Mutating a minibinder against an archaeal DUF1579 protein

The target is a DUF1579 domain-containing protein from Archaea.

Target sequence: MVNAESTINRLTGEWSVSMKFSMEGGVAKGRGTAVGRSIALGRGVQFVLKGNLEGIGTYEDNSLVAYDAEEDTICLFTVTSMGVVHTRTGRYEGGDTLVMRWSGRLRGRPAEEEITVSLFSEDAFAIRQVVRVDGTITTIGEYQYQRSGHGVLEEPVPTFA

Starting binder sequence: MSEEEEKKFDLRNMVISVFLLFVDKYKDRLDISDEEIDEEIEELIKEYLKENPDLDFTGEELKEAKEEARKHVKKKLEQLREEAKKQ

Here is the predicted structure of the unmutated complex.
Amino acid sequence: MVNAESTINRLTGEWSVSMKFSMEGGVAKGRGTAVGRSIALGRGVQFVLKGNLEGIGTYEDNSLVAYDAEEDTICLFTVTSMGVVHTRTGRYEGGDTLVMRWSGRLRGRPAEEEITVSLFSEDAFAIRQVVRVDGTITTIGEYQYQRSGHGVLEEPVPTFA
Amino acid sequence: MSEEEEKKFDLRNMVISVFLLFVDKYKDRLDISDEEIDEEIEELIKEYLKENPDLDFTGEELKEAKEEARKHVKKKLEQLREEAKKQ
């Protein structure tokens, strides 16, 4: 049986990612890598994505994701290199899909964000992000993650006497 | 990344995209037959390759991709069918 906490813990490890953002100015594609690390003794995951987007340049985000059992709520907090700081929440409704939402304001206008995480296998998942401003879709983000053979660097730390 | 590793990554991306598009289209039409599943996967792969013309997969790679997509699609449909019975 898949549950919210076990689903979140599937994000741990090293990942290669392809990204596609469809925006008013056109489509931006990119590649990157991500590392998910277990935190708080397995109660959450810190997920760090680093990559590059065509026409934009270096992109990075940091996320903390955990399950609040008292509220039966998945919480996802993200800070991006483009200045986005959002907390998304959603209920786990079973299966291999997680849907989380944020609402607030972007540049003074009402805005909403829907994040759908779709689990394909133990070694692959996808994220679809839909952003609406004043009810109109302004961005669709698509991320495809595959577990990599490129390691989170386990190289020895230099030793100093 | 080697050329081989990059091609495997691209092949897997196609499988994932095909799976997700299939599920989105058929999540409310769970009576689709095995023959219709195969036909739809073929069409989705064809469309994906049309949108990604730089991808150059061999016939063997395409066969592997179709088989992998079919396996995951059928597993997901069985899951959704079981959930619909409990509803």

Every structure and binding effect described here is a computational prediction, not a measurement.

1. Q: In the binder's first helix, Phe9 rests against target Ser16, Val17, Ser18, Arg31 and Gln146, and Ile16 against target Phe120 and Ala124. Is the mutant with Phe9→Tyr and Ile16→His predicted to lose affinity? A: Yes, a great deal. It cannot be placed reliably on the target. Both mutations add polar groups where hydrocarbon meets the target, which may be costly, but their effects cannot be separated. The starting design remains the parent.

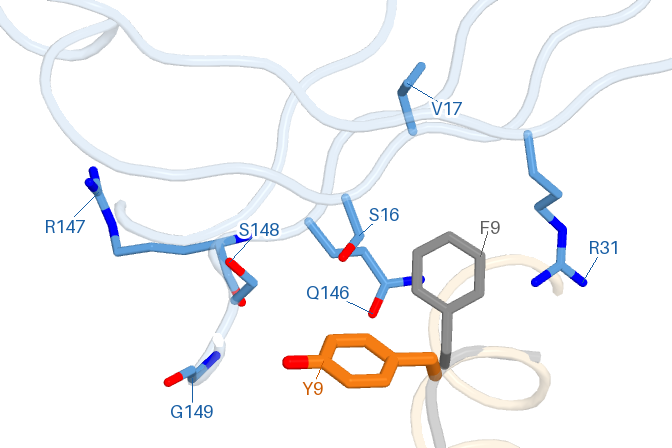
Phe9→Tyr, laid onto the parent's pose near target Ser16, Val17, Arg31 and Gln146, with the old side chain gray, the new one orange and target residues blue. Dashes in these pictures mark polar contacts in a single prediction; the discussion ignores those that don't recur across predictions.

2. Q: Does Ile16→Phe alone, at that contact with target Phe120 and Ala124, make a better or a worse predicted binder? A: A far worse one, with no dependable binding arrangement. Phenylalanine is hydrophobic too, so the likely trouble is shape: a rigid ring may not fit where the compact isoleucine does.

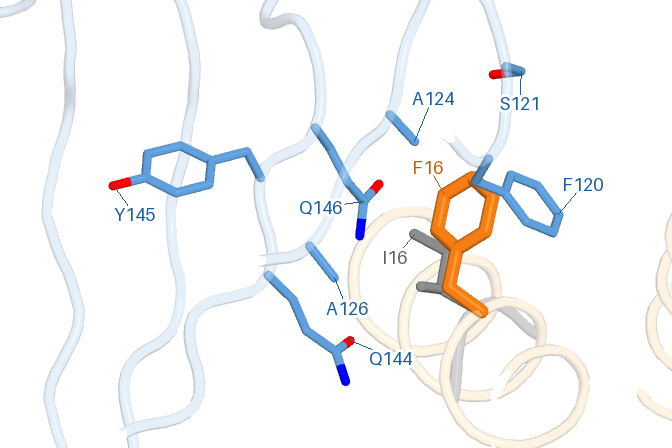
Ile16→Phe, laid onto the parent's pose near target Phe120, Ala124 and Gln144.

3. Q: Gln79, in the binder's third helix, only grazes the target loop at Gly95 and Asp96. Is Gln79→Met predicted to be better, worse or a tie? A: Better. Met79 is just as peripheral, but binder Lys76 now lies against target Asp96 as well as forming a salt bridge with it. The nonpolar neighbor may help settle the lysine. This mutant becomes the parent.

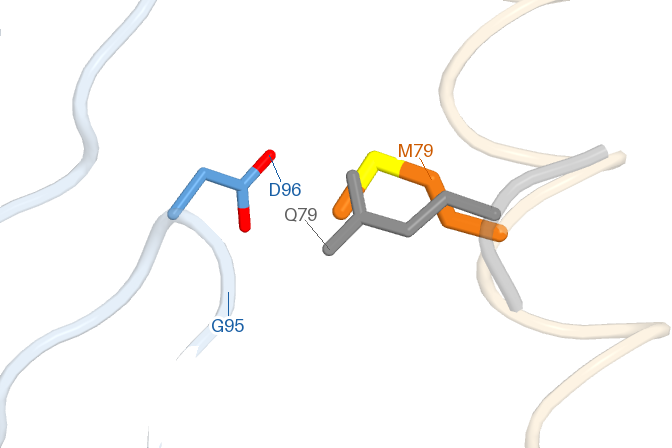
Gln79→Met beside target Gly95 and Asp96.

4. Q: Binder Phe9 covers the target patch around Val17, and His72, in the third helix, touches target Phe120. How do Phe9→Ile and His72→Tyr rate together? A: Very harmful to predicted binding. Tyr72 still meets Phe120, but Ile9 keeps only a backbone hydrogen bond to target Gln146. Binder Ile16 also shifts from target Gln144 to Ala124, and Lys76 fits less closely against target Asp96. Losing the ring is a plausible cause, though neither mutation is isolated.

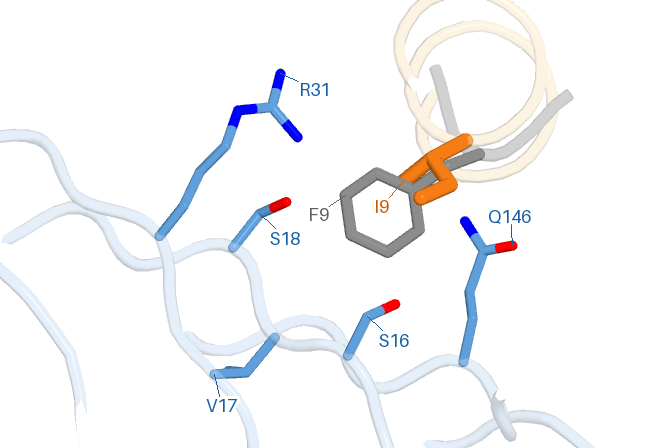
Phe9→Ile near target Ser16, Val17, Ser18, Arg31 and Gln146.

5. Q: Target Arg31 is among the residues that binder Phe9 leans on. Is Phe9→Arg expected to cost affinity? A: Yes, heavily, and no convincing complex emerges. A flexible, charged chain probably cannot replace the flat ring, and it may be repelled by Arg31.

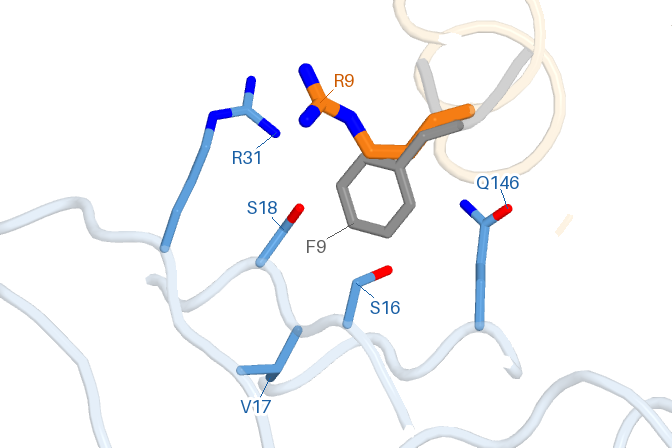
Phe9→Arg near target Ser16, Val17, Ser18, Arg31 and Gln146.

6. Q: Asn13, in the binder's first helix, hydrogen-bonds to target Gln146. Would Asn13→Ile give a better or a worse binder? A: A much worse one, by prediction, and its position on the target is uncertain. Isoleucine's side chain cannot form hydrogen bonds, so it probably leaves a polar partner unsatisfied.

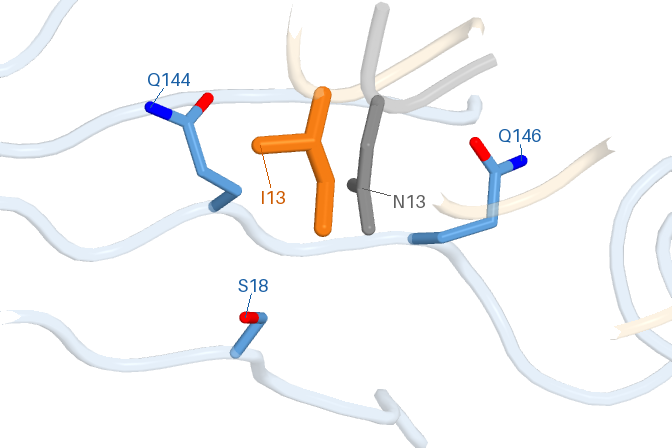
Asn13→Ile near target Ser18, Gln144 and Gln146.

7. Q: Binder Asp10 forms a salt bridge with target Arg31, while Asn52, in a binder loop, brushes target Lys29. Better, worse or tie for Asp10→Gly with Asn52→Trp? A: Far worse, as modelled. Trp52 lies against Lys29, and binder Glu51 gains bonds to target Lys20 and Lys29. But Gly10 makes no lasting contact, and binder Val15, Ser17 and Lys76 give up interactions with target Phe120, Gln144 and Asp96, respectively. Glycine may loosen the helix as well as removing the bridge, or tryptophan may pull the binder askew.

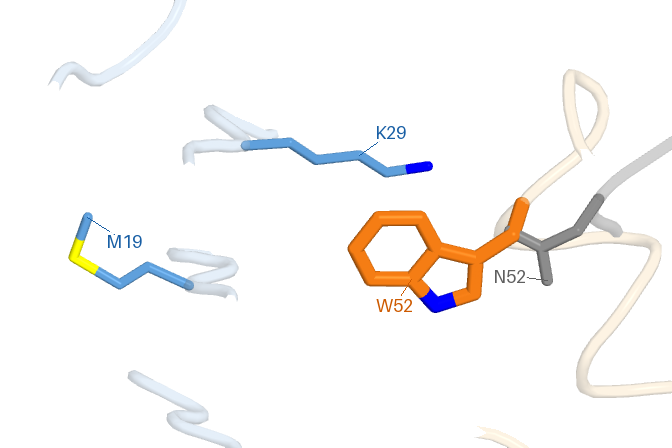
Asn52→Trp beside target Met19 and Lys29.

8. Q: Phe19, in the binder's first helix, sits against target Phe120. How does Phe19→Tyr rate as a change to binding? A: Beneficial, the prediction says. Tyr19 keeps the contact between rings. Its hydroxyl may suit a partly exposed position, but no new interaction explains the gain. This mutant is the new parent, carrying Tyr19 and Met79.

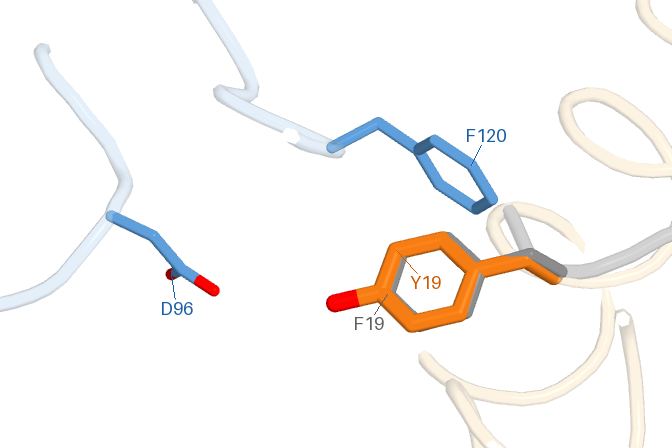
Phe19→Tyr near target Phe120 and Asp96.

9. Q: In this parent, Asn13 hydrogen-bonds to target Ser18 and Gln146 and touches Gln144, while Met79 skims target Asp96. Do Asn13→Met and Met79→His lower predicted affinity? A: Yes, sharply. The binder sits differently, with Met13 touching Gln144 but forming no hydrogen bonds and His79 making no stable contact. This fits a need for asparagine's amide, as in mutant 6, although His79 may contribute.

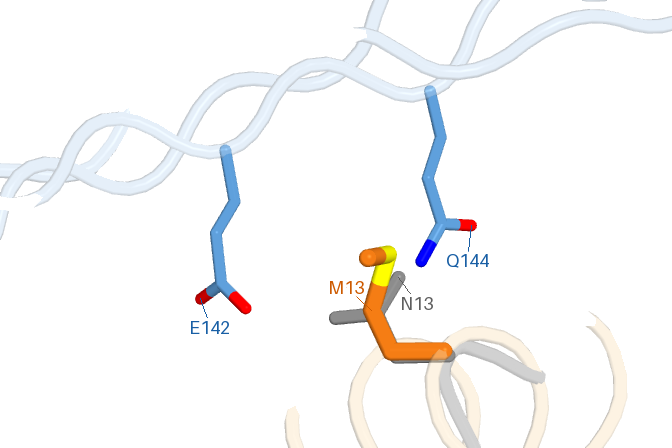
Asn13→Met near target Glu142 and Gln144, with the old binder laid onto the new pose.

10. Q: Binder Phe9 spans target Ser16, Val17, Ser18, Arg31 and Gln146. Is the binder predicted to be better or worse with Phe9→Leu? A: Far worse. Of that patch, Leu9 reaches only Gln146, and a new backbone hydrogen bond between binder Asn13 and target Gln144 does not compensate. Being hydrophobic seems insufficient here without the ring's breadth.

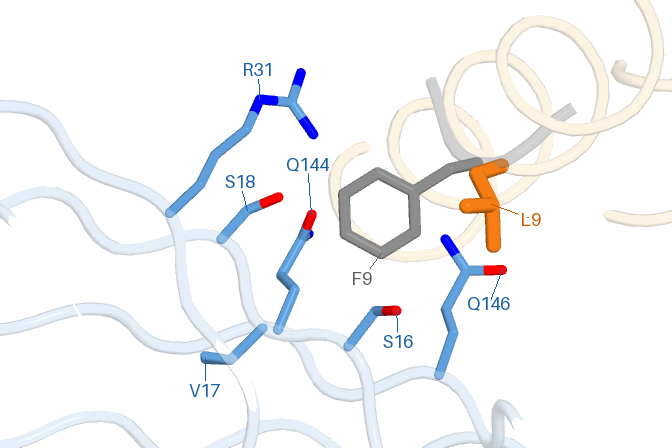
Phe9→Leu near target Ser16, Val17, Ser18, Arg31 and Gln146.

11. Q: Binder Tyr19 rests on target Phe120. Which tag fits Tyr19→Leu: better, worse or tie? A: Worse by a wide predicted margin, with no trustworthy placement on the target. Since both phenylalanine and tyrosine make this contact, an aromatic ring is probably what the position needs.

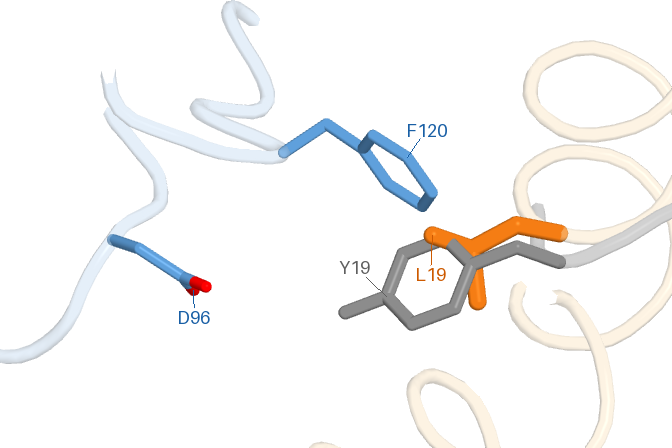
Tyr19→Leu near target Phe120 and Asp96.

12. Q: Lys76, in the binder's third helix, lies along target Asp96 and forms a salt bridge with it. How does Lys76→Glu rate? A: Strongly harmful to computed binding. Glu76 has no persistent contact with the target. Reversing the charge removes the bridge and probably turns attraction into repulsion.

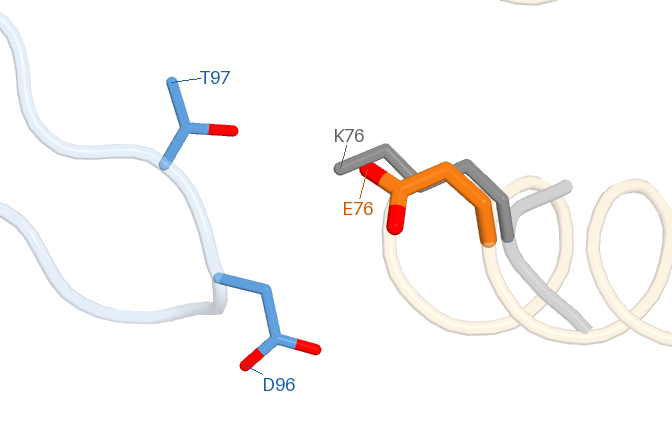
Lys76→Glu near target Asp96 and Thr97.

13. Q: Binder Phe9 covers the target patch around Val17, and Ile16 now touches target Phe120 and Gln144. Is affinity predicted to fall with Phe9→His and Ile16→Met? A: Yes, steeply. His9 hydrogen-bonds to target Ser16 and holds on to Gln146, but loses Val17, Ser18 and Arg31. Met16 adds target Ala126 to its contacts, while binder Ser17 loses its hydrogen bond to Gln144. The smaller, polar ring may cover too little, though either mutation could be responsible.

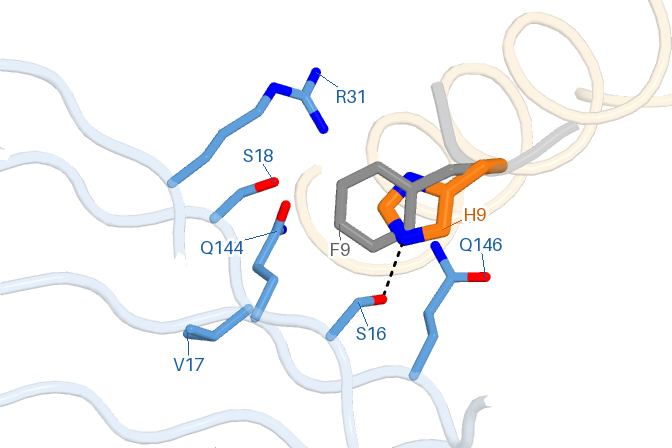
Phe9→His near target Ser16, Val17, Ser18, Arg31 and Gln146.

14. Q: Binder Phe9 lies against positively charged target Arg31 and its neighbors. Does Phe9→Asp make a better or a worse binder? A: A far worse one in the prediction, which finds no reliable way to dock it. Aspartate could in principle pair with arginine, but the site appears to need a broad nonpolar face more than either charge.

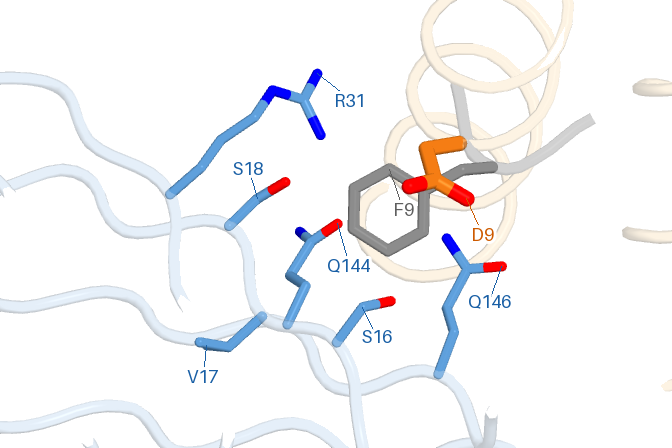
Phe9→Asp near target Ser16, Val17, Ser18, Arg31 and Gln146.

15. Q: Leu20, in the binder's first helix, only lightly contacts target Ser118 and Ala126. Is Leu20→Met better, worse or a tie? A: Much worse, as computed. Met20 reaches target Ala126 and Arg128, binder Arg12 hydrogen-bonds to target Ser121, and binder Glu51 pairs with target Lys20. However, binder Ser17 loses its hydrogen bond to target Gln144. The longer chain may nudge the helix, though these contacts hardly explain so large a drop.

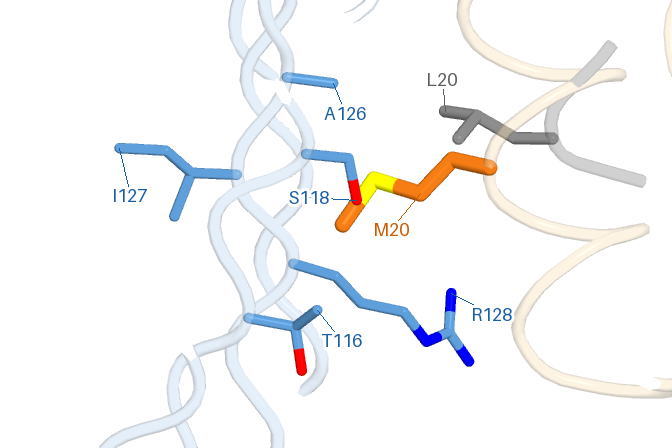
Leu20→Met near target Ser118, Ala126 and Arg128.

16. Q: In the binder's first helix, Asp10 forms a salt bridge with target Arg31, and Arg12 leans on target Gln146. How do Asp10→Glu and Arg12→Lys rate together? A: Beneficial to predicted binding. Glu10 keeps the bridge, and Lys12 touches target Phe120 as well as Gln146. Glutamate generally suits helices better than aspartate, and the slimmer lysine may fit more easily, but neither can be credited alone. Both mutations pass into the new parent.

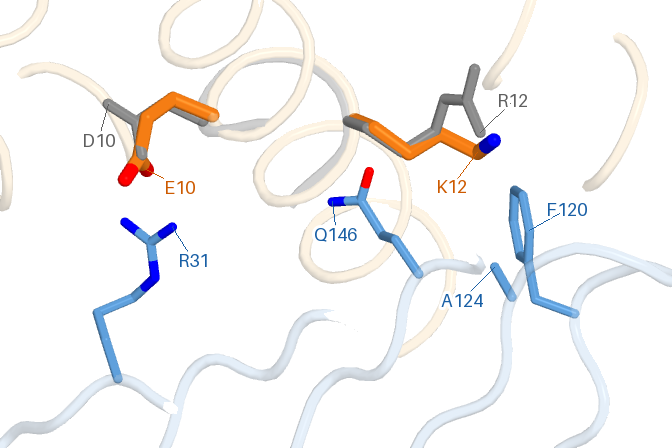
Arg12→Lys and Asp10→Glu near target Arg31, Phe120 and Gln146.

17. Q: Binder Lys12 touches target Phe120 and Gln146. Is Lys12→Glu expected to lose affinity? A: No, predicted affinity is about the same. Glu12 keeps Gln146 and lets go of Phe120, which suggests that neither a positive charge nor that extra contact is essential here. The parent retains Lys12.

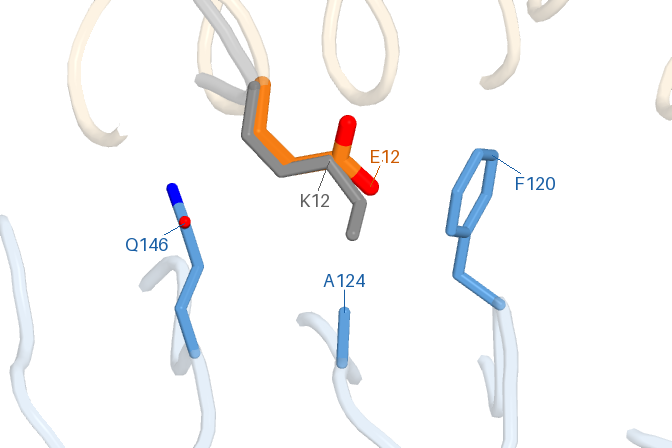
Lys12→Glu near target Phe120, Ala124 and Gln146.

18. Q: Binder Lys12 and Ile16 both contact target Phe120, and they touch target Gln146 and Gln144, respectively. Do Lys12→Leu and Ile16→Trp make a better or a worse predicted binder? A: A far worse one. Leu12 keeps only Gln146, and Trp16 meets Phe120 and target Ala124. Binder Leu20 moves onto Phe120, while binder Val15 and His72 lose it. Crowding by the large ring would fit mutant 2, although Leu12 may share the blame.

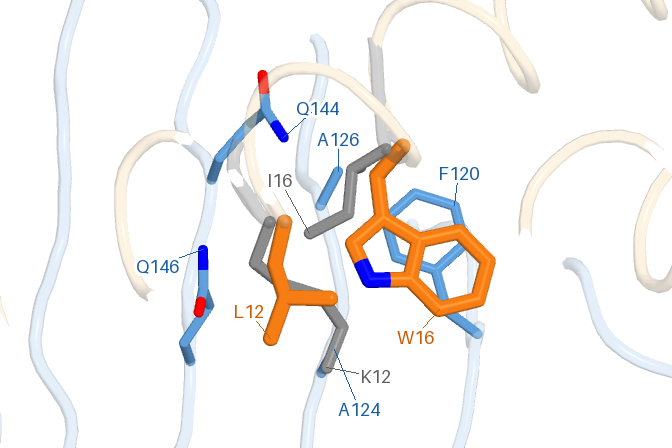
Ile16→Trp and Lys12→Leu near target Phe120, Ala124, Gln144 and Gln146.

The best design is mutant 16, which carries Asp10→Glu, Arg12→Lys, Phe19→Tyr and Gln79→Met. It is predicted to bind far better than the starting design, and its interface is modelled with confidence.

Final binder sequence: MSEEEEKKFELKNMVISVYLLFVDKYKDRLDISDEEIDEEIEELIKEYLKENPDLDFTGEELKEAKEEARKHVKKKLEMLREEAKKQ

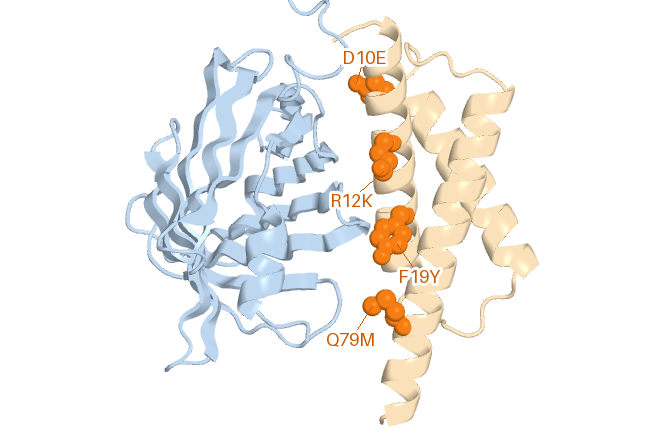
The whole final complex, with the target pale blue, the binder pale orange and the side chains that differ from the start as orange spheres.

The predictions favor a binder that lays its first helix across the target's strands. At binder position 9 they favor phenylalanine, covering target Ser16, Val17, Ser18, Arg31 and Gln146. Target Phe120 is best met by a compact Ile16 and an aromatic residue at 19, preferably tyrosine, with binder Val15 and His72 alongside.

Around these contacts, the favored design matches polar groups: binder Asn13 and Ser17 hydrogen-bond to target Gln146 and Gln144, acidic Glu6 and Glu10 pair with target Arg31, and basic Lys76 pairs with target Asp96. Methionine is preferred to glutamine at binder position 79, and position 12 accepts either charge.

The predictions argue against replacing the binder's Phe9, putting a ring at 16, a nonpolar chain at 13, leucine at 19, methionine at 20 or an acid at 76. Contacts gained at the edges do not appear to make up for disturbing the center.